Q: The target is an N-acetyltransferase from Bowmanella: MSIILRAAKPQDAALLSSLALRAKAHWAYSADFMASVEAELTVSSAQLANSDWLCQVAICRGDIVGYALLDTKNPVRWILDAMFVEPKMMGHGVGRRLMAWVKTSMQQKQCLELLIASDPNAESFYLRMGAERIGETPSDSIAGRVLPLLRIKEAADAVE

The starting minibinder is: SLYGMEFFYKDEKDLEKKAEEVLEFLGKKNPKSKKKFLEMLEDAMENAKTKKGQKKQVRKAARFLRKNAPELSLKEVLTLADYLQYRIQKANQ

The predicted pose of the binder on its target:
């Protein structure tokens, strides 16, 4: 199975937003929950055109099957704002490929730390990718909900 | 948003306090690197006017600290980088 990575284009925004909704809904969240998080799952064409955001898409057989979105406003401490994989493509290495791109991008841009406010259902994936849990953080969209806060550090010997 | 700072600092006053604590420690262990970092901070506040230039100054200072201030943990380097970023933003308001 061939996975090709490319930078997202502004015109991908609607497809990425729809993919995020499908991927989130995979975890059997209620309709009320899905409505509450819809805004945070929306990717805009303006966001994709803005250099503060780095976005990579994964393509299989001409279809976008995943994406990762990085908030790089803090040049040395990035936030993984979104990572979603098409449900039928889960377990086929798409997320691993996107995380490899994230780590390579961190190294190339001298980013020291990546923060991830993880969906509980995705925490184990990020831990396997080398993240460590450093606490918890309030959900932006749902009052009273807290999310695992994870961190991936840049490789220690890359400074010199 | 404070660009991820909300995960580590209650508010701007908390960031200032934590950065002052790191600078005090650095001054005791490596006064030359503290002096240079403060020079970089002053220069960035005065001269970094574009977003691209501001990001470049933050990366430069963080790399300087990682190379020349081994006494600082990654967390402490990031505290000073966050502080520099905050100070540049304040200076350009």
């Amino acid at each position: 199975m061939s996975i090709i990575l490319r930078a997202a284009k502004p015109q991908d925004a609607a497809l990425l937003s729809s993919l995020a909704l499908r991927a989130k809904a995979h975890w059997a969240y209620s309709a009320d929950f899905m409505a509450s998080v819809e805004a945070e799952l929306t990717v805009s064409s303006a966001q994709l055109a803005n250099s503060d955001w780095l976005c990579q898409v994964a393509i299989c057989r001409g279809d976008i099957v995943g994406y990762a979105l990085l908030d790089t406003k803090n040049p040395v401490r990035w936030i993984l704002d979104a990572m979603f994989v098409e449900p039928k493509m889960m377990g086929h290495g798409v997320g691993r490929r996107l995380m490899a791109w994230v780590k390579t991008s961190m190294q190339q841009k001298q980013c020291l730390e990546l923060l991830i406010a993880s969906d509980p259902n995705a925490e184990s994936f990020y831990l396997r990718m080398g993240a460590e849990r450093i606490g918890e953080t309030p959900s932006d969209s749902i009052a009273g909900r807290v999310l695992p806060l994870l961190r991936i550090k840049e490789a220690a010997d890359a400074v010199e | 948003s404070l660009y991820g700072m909300e995960f580590f600092y209650k508010d701007e006053k908390d960031l200032e306090k934590k950065a002052e604590e790191v600078l005090e420690f650095l001054g005791k262990k490596n006064p030359k690197s503290k002096k240079k970092f403060l020079e970089m901070l002053e220069d960035a506040m005065e001269n970094a006017k574009t977003k691209k230039g501001q990001k470049k100054q933050v990366r430069k200072a963080a790399r300087f600290l990682r190379k020349n201030a081994p006494e600082l943990s990654l967390k402490e380097v990031l505290t000073l980088a966050d502080y520099l970023q905050y100070r540049i933003q304040k200076a350009n308001q």

A: All structures and effects on binding here are computed, not measured, and reflect how a structure prediction model judges the interface.

Q: The first mutant combines R59→T and K75→D in the binder. R59, in helix 3, rests against the target's P75, while K75, in helix 4, has no lasting contact. What happens?

A: It is predicted to bind more tightly and becomes the working design. T59 meets the target's V76, and D75 forms a salt bridge with its R151, despite lying near the negative E113. Binder Q85 also gains a hydrogen bond to the backbone of target K73. The new charge pairing may help, but neither change can be credited separately.

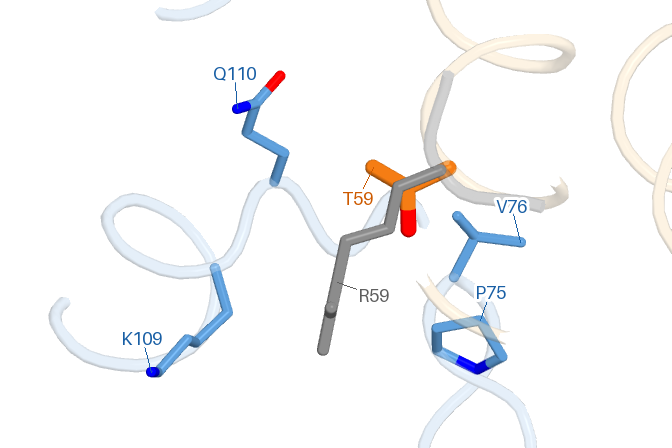
R59→T near target P75 and V76, with the old side chain in gray, the new one in orange and target residues in blue. The close-ups each come from a single predicted structure, whose polar contacts are dashed; the description keeps to bonds found in a majority of the models.

Q: Besides that hydrogen bond, Q85 in helix 4 touches the target's N74. What does Q85→L do?

A: The modelled interface improves, and the change is carried forward. Leucine gives up the hydrogen bond but stays against N74, suggesting that a snug nonpolar surface is worth more here than a polar link.

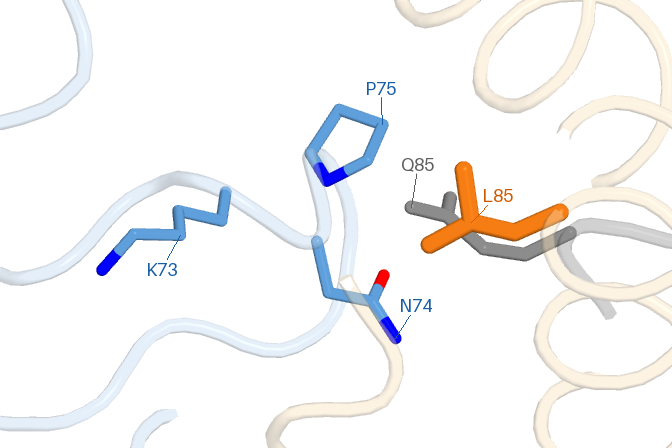
Q85→L beside target K73, N74 and P75.

Q: Next come F8→N and K55→M together. The binder's loop residue F8 lies against target R77, L115 and I134. K55, in helix 3, forms a salt bridge with target D52, hydrogen-bonds to the T72 backbone and touches K73 and P75.

A: This mutant ranks lower and is dropped. N8 only hydrogen-bonds to R77, and M55 keeps only P75. Losing either the aromatic ring or the lysine's polar links could be responsible.

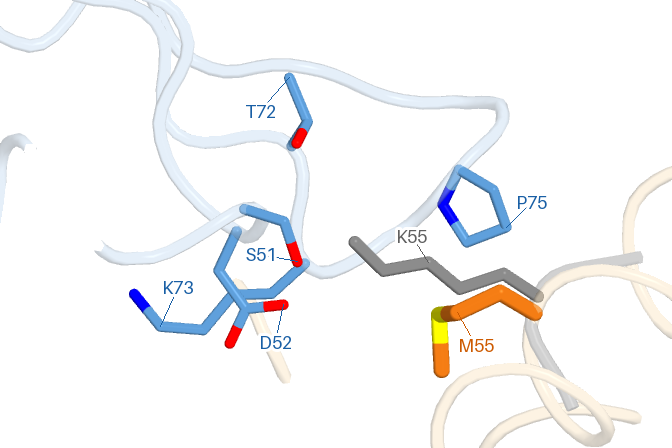
K55→M among target D52, T72, K73 and P75.

Q: R63, in binder helix 3, touches target Q110, pairs with E154 and hydrogen-bonds to the A158 backbone. How does R63→M fare?

A: It ranks about the same, so arginine stays. Methionine lies against Q110 and L112, while the polar links disappear, as does binder R66's salt bridge to E154. Nonpolar contact may make up for them.

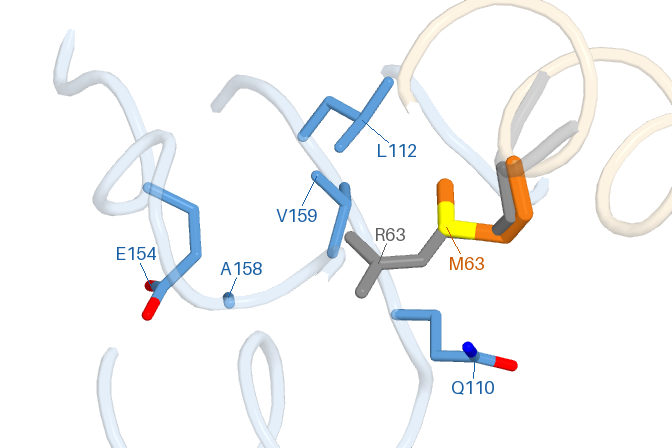
R63→M near target Q110, L112 and E154.

Q: What about L74→I with L78→N, both in helix 4? L74 touches the target's L112 and K153, and L78 nestles among its V76, R77, L112 and E113.

A: The pair is predicted to bind much more weakly and is discarded. I74 keeps the same partners. N78 stays by R77 and hydrogen-bonds to E113, but loses V76 and L112. That lost hydrophobic contact is the likelier cause, though the changes are not separated.

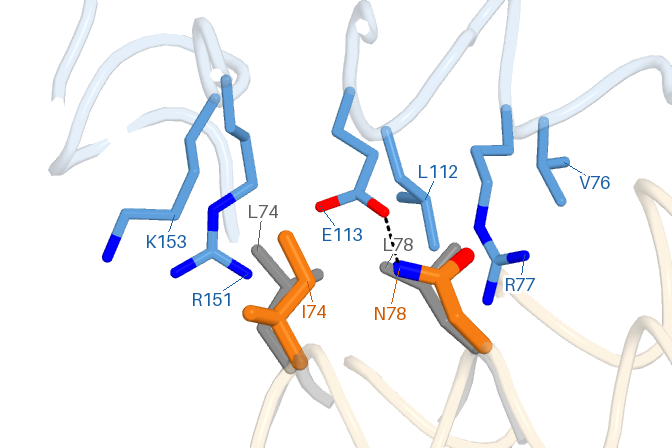
L74→I and L78→N facing target V76, R77, L112, E113 and K153.

Q: Suppose binder F8, which covers target R77, L115 and I134, changes alone, as F8→V?

A: The ranking hardly moves, and F8 is retained. Valine reaches only R77, and binder R63 and R66 lose some contacts too. The ring seems less important than its contacts suggest.

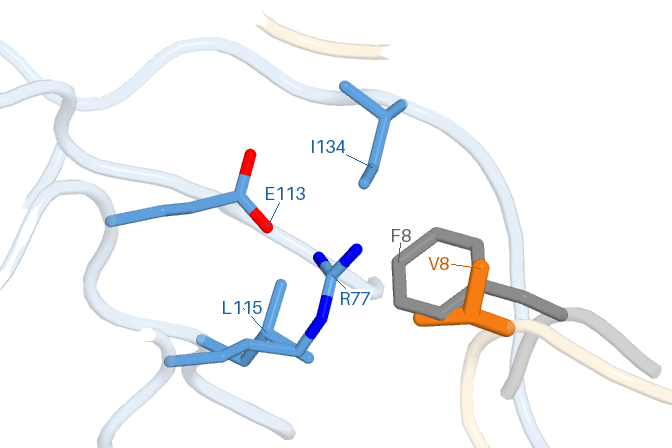
F8→V near target R77, L115 and I134.

Q: Q89, in binder helix 4, has no persistent partner on the target. What comes of Q89→A?

A: Predicted binding is essentially unchanged, and the change is not kept. Alanine finds no partner either, as expected of a position outside the interface.

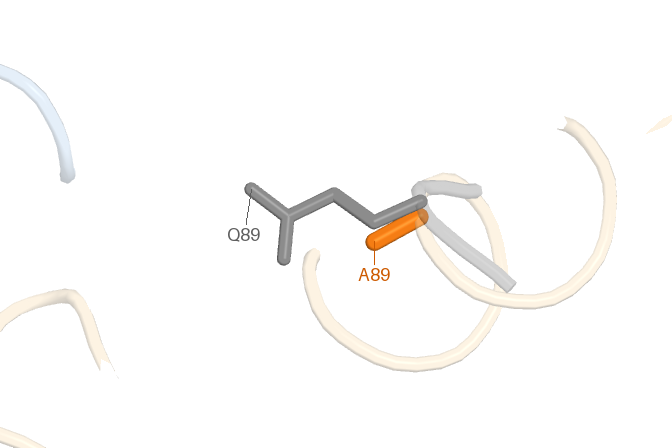
Q89→A, with no target residue close enough to be drawn.

Q: And L78→F, replacing the binder leucine that sits among target V76, R77, L112 and E113?

A: The modelled interface deteriorates sharply, so leucine stays. Phenylalanine touches L112 and E113 but loses V76 and R77, and binder L74 comes away from L112. The rigid ring probably fits this space poorly, hydrophobic though it is.

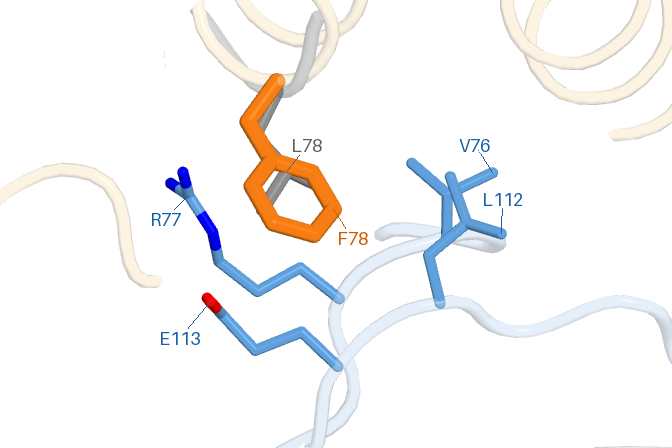
L78→F among target V76, R77, L112 and E113.

Q: Another mutant joins R63→K with A81→I. Binder R63 engages target Q110, E154 and A158, while A81, in helix 4, just grazes target V76.

A: By the model it is less likely to bind, and it is set aside. K63 keeps only Q110. I81 now presses on V76, while binder L78 loses that residue. Since methionine at 63 is tolerated without arginine's polar links, crowding by isoleucine is plausible, but this pair cannot establish it.

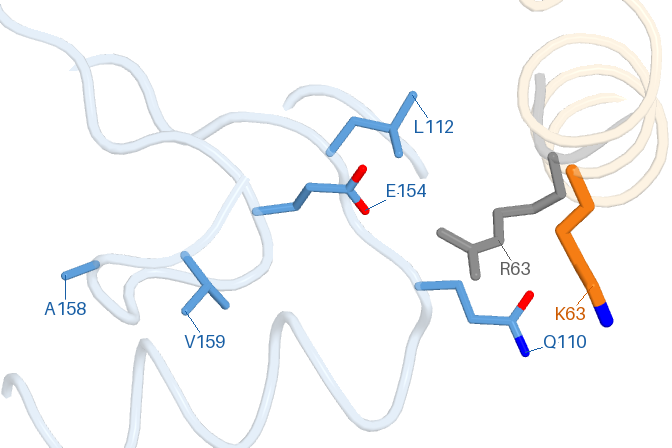
R63→K near target Q110, E154 and A158.

Q: K55→E reverses the charge of the binder lysine that pairs with target D52 and contacts T72, K73 and P75. What is the result?

A: Weaker binding is predicted, so K55 remains. Glutamate still touches P75, but loses the backbone hydrogen bond and puts a negative charge near D52. This fits the earlier K55→M mutant in suggesting that the loop favors a positive hydrogen-bond donor.

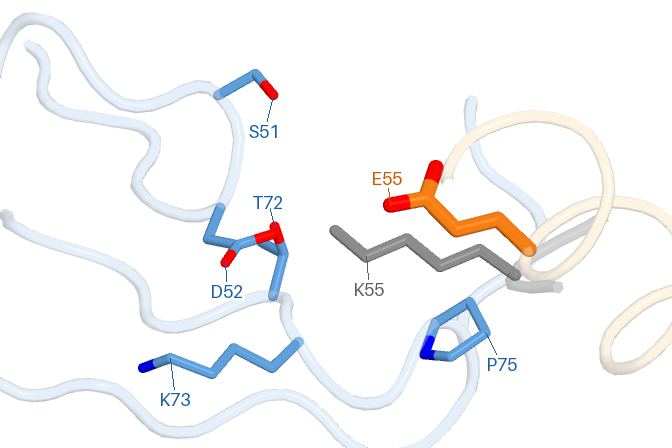
K55→E beside target D52, T72, K73 and P75.

Q: Binder L85 leans on the target's N74. How does L85→M compare?

A: It ranks lower, and leucine is kept. Methionine touches P75 instead of N74. Leucine thus outranks both glutamine and methionine, perhaps because its compact, branched shape settles better against N74.

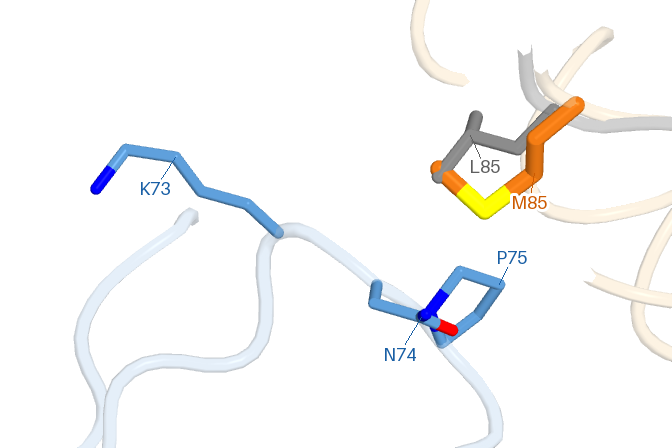
L85→M beside target N74 and P75.

Q: Now F7→L with T59→S. F7, in the binder's loop, covers target I79, L115, T137 and L149, and T59 touches target V76.

A: The modelled interface deteriorates, and neither change is adopted. L7 only skims L115, T137 and L149, and S59 only skims P75 and V76. Both smaller side chains probably leave gaps, though their shares of the loss are unknown.

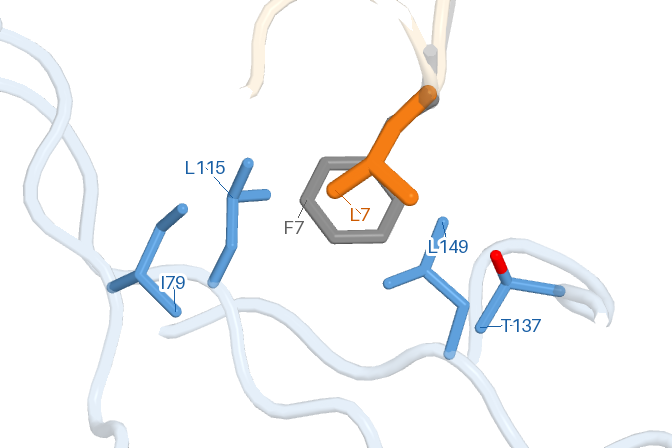
F7→L over target I79, L115, T137 and L149.

Q: In the working design, loop residue Y3 only brushes the target's N74 and I79. What does Y3→E bring?

A: There is no appreciable shift in rank, and tyrosine stays. Glutamate makes faint contact with target K73, and binder F7 loses I79. Position 3 appears to be peripheral.

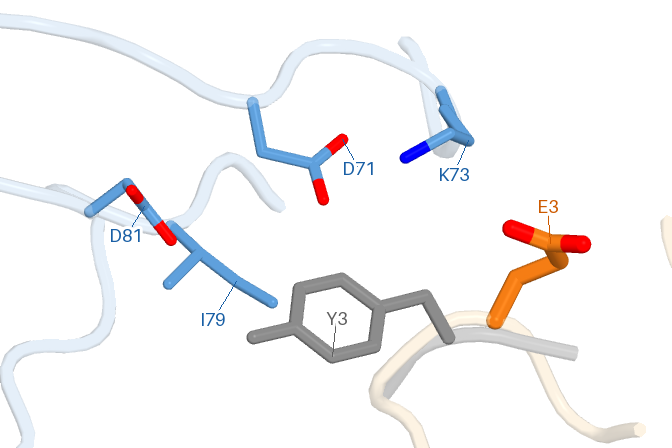
Y3→E near target D71, K73, I79 and D81.

Q: D82, in binder helix 4, hydrogen-bonds to target N74 and forms a salt bridge with R77. What follows from D82→A?

A: This mutant is predicted to bind more tightly and becomes the working design. Alanine makes no steady contact, so the contacts do not explain the gain. Possibly the aspartate's bonds fail to repay the cost of shedding water, or alanine simply suits the helix better.

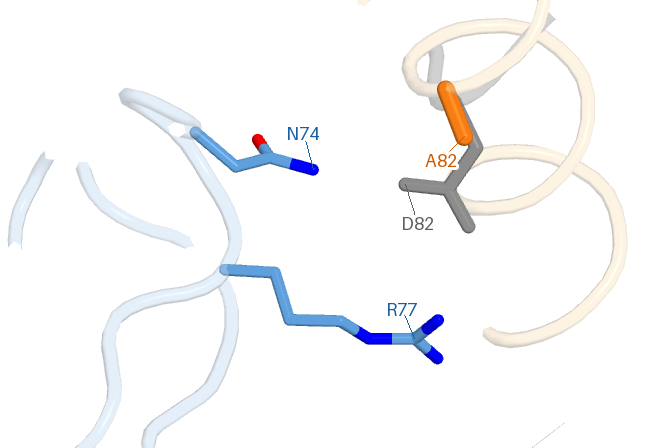
D82→A opposite target N74 and R77.

Q: What about L78→V, at the binder position that touches target V76, R77, L112 and E113?

A: It ranks far lower and is dropped. Valine keeps only R77 and is probably too short to span the site. With the asparagine and phenylalanine mutants, this points to a need for both nonpolar character and a particular shape.

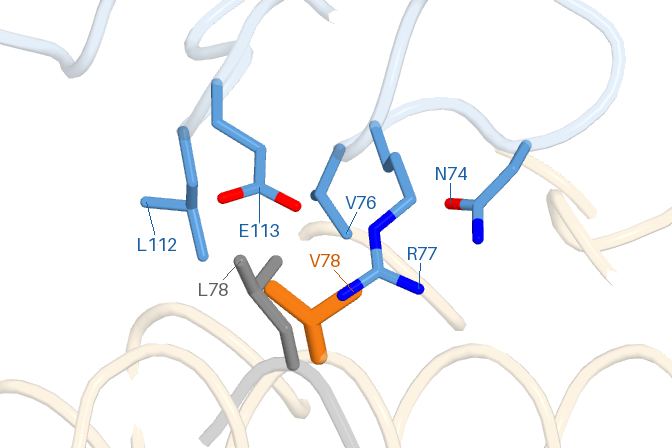
L78→V among target V76, R77, L112 and E113.

Q: Binder A81 lightly touches target V76. What does A81→I do as a single change?

A: The model makes it much less likely to bind, so alanine remains. As in the paired mutant, I81 takes up contact with V76 while binder L78 loses it. Helix 3 contacts shift as well, with binder R63 trading target E154 for E160. The added bulk probably disturbs the seating of L78.

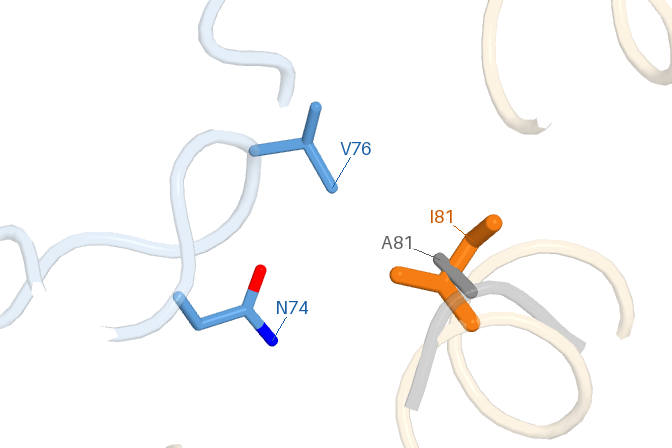
A81→I next to target N74 and V76.

Q: And L78→R, putting a positive charge in place of the binder leucine among target V76, R77, L112 and E113?

A: Predicted binding is far weaker, and the change is rejected. The model cannot place this binder reliably, so no new contacts can be described. A long, charged side chain presumably suits this close-fitting site poorly, even with E113 nearby.

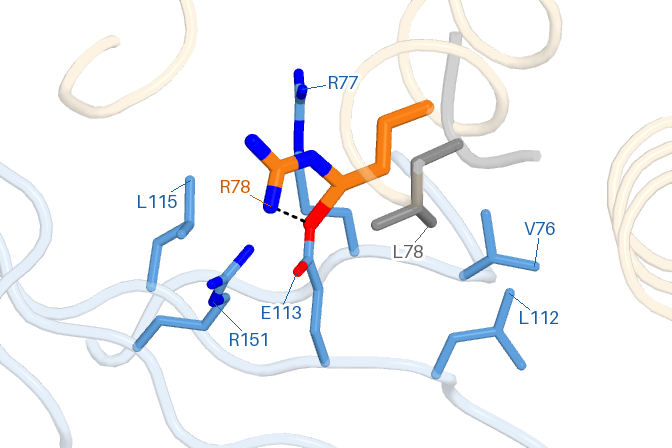
L78→R with target V76, R77, L112, E113 and R151.

Q: Which design is best overall?

A: The one carrying R59→T, K75→D, Q85→L and D82→A. It ranks far above the start, and its interface is predicted with confidence: SLYGMEFFYKDEKDLEKKAEEVLEFLGKKNPKSKKKFLEMLEDAMENAKTKKGQKKQVTKAARFLRKNAPELSLDEVLTLAAYLLYRIQKANQ

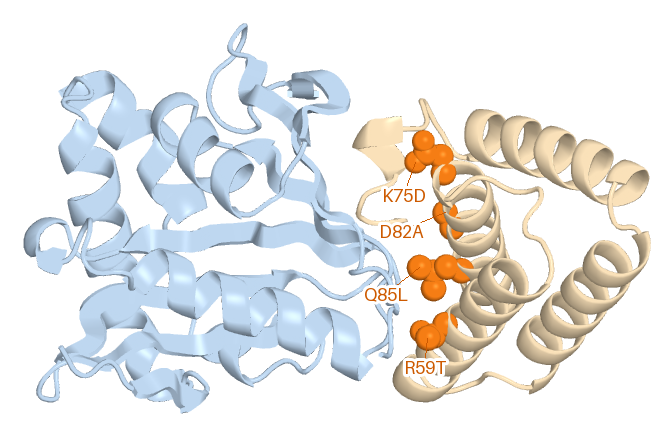
The final complex, with the target in pale blue, the binder in pale orange and side chains that differ from the start as orange spheres.

Q: So what does this target want from a binder?

A: Above all, the predictions favor leucine at binder position 78, fitted among target V76, R77, L112 and E113. Every mutant that replaces it, whether with a smaller, aromatic, polar or charged residue, ranks far lower. Nearby they favor a small residue at 81, alanine over aspartate at 82, and leucine at 85 against target N74. Lysine is preferred at 55, where it meets target D52 and the T72 backbone.

Binder F7 on the target's hydrophobic strand surface, T59 against V76 and D75 opposite R151 also belong to the favored design, though their support comes only from paired changes. Binder positions 3, 8, 63 and 89 each tolerate a substitution.

The predictions argue against reshaping position 78, adding bulk at 81 or placing a negative charge near target D52. They also warn against assuming every polar bond is worth keeping, since the changes at 82 and 85 both give up such bonds and improve the modelled interface.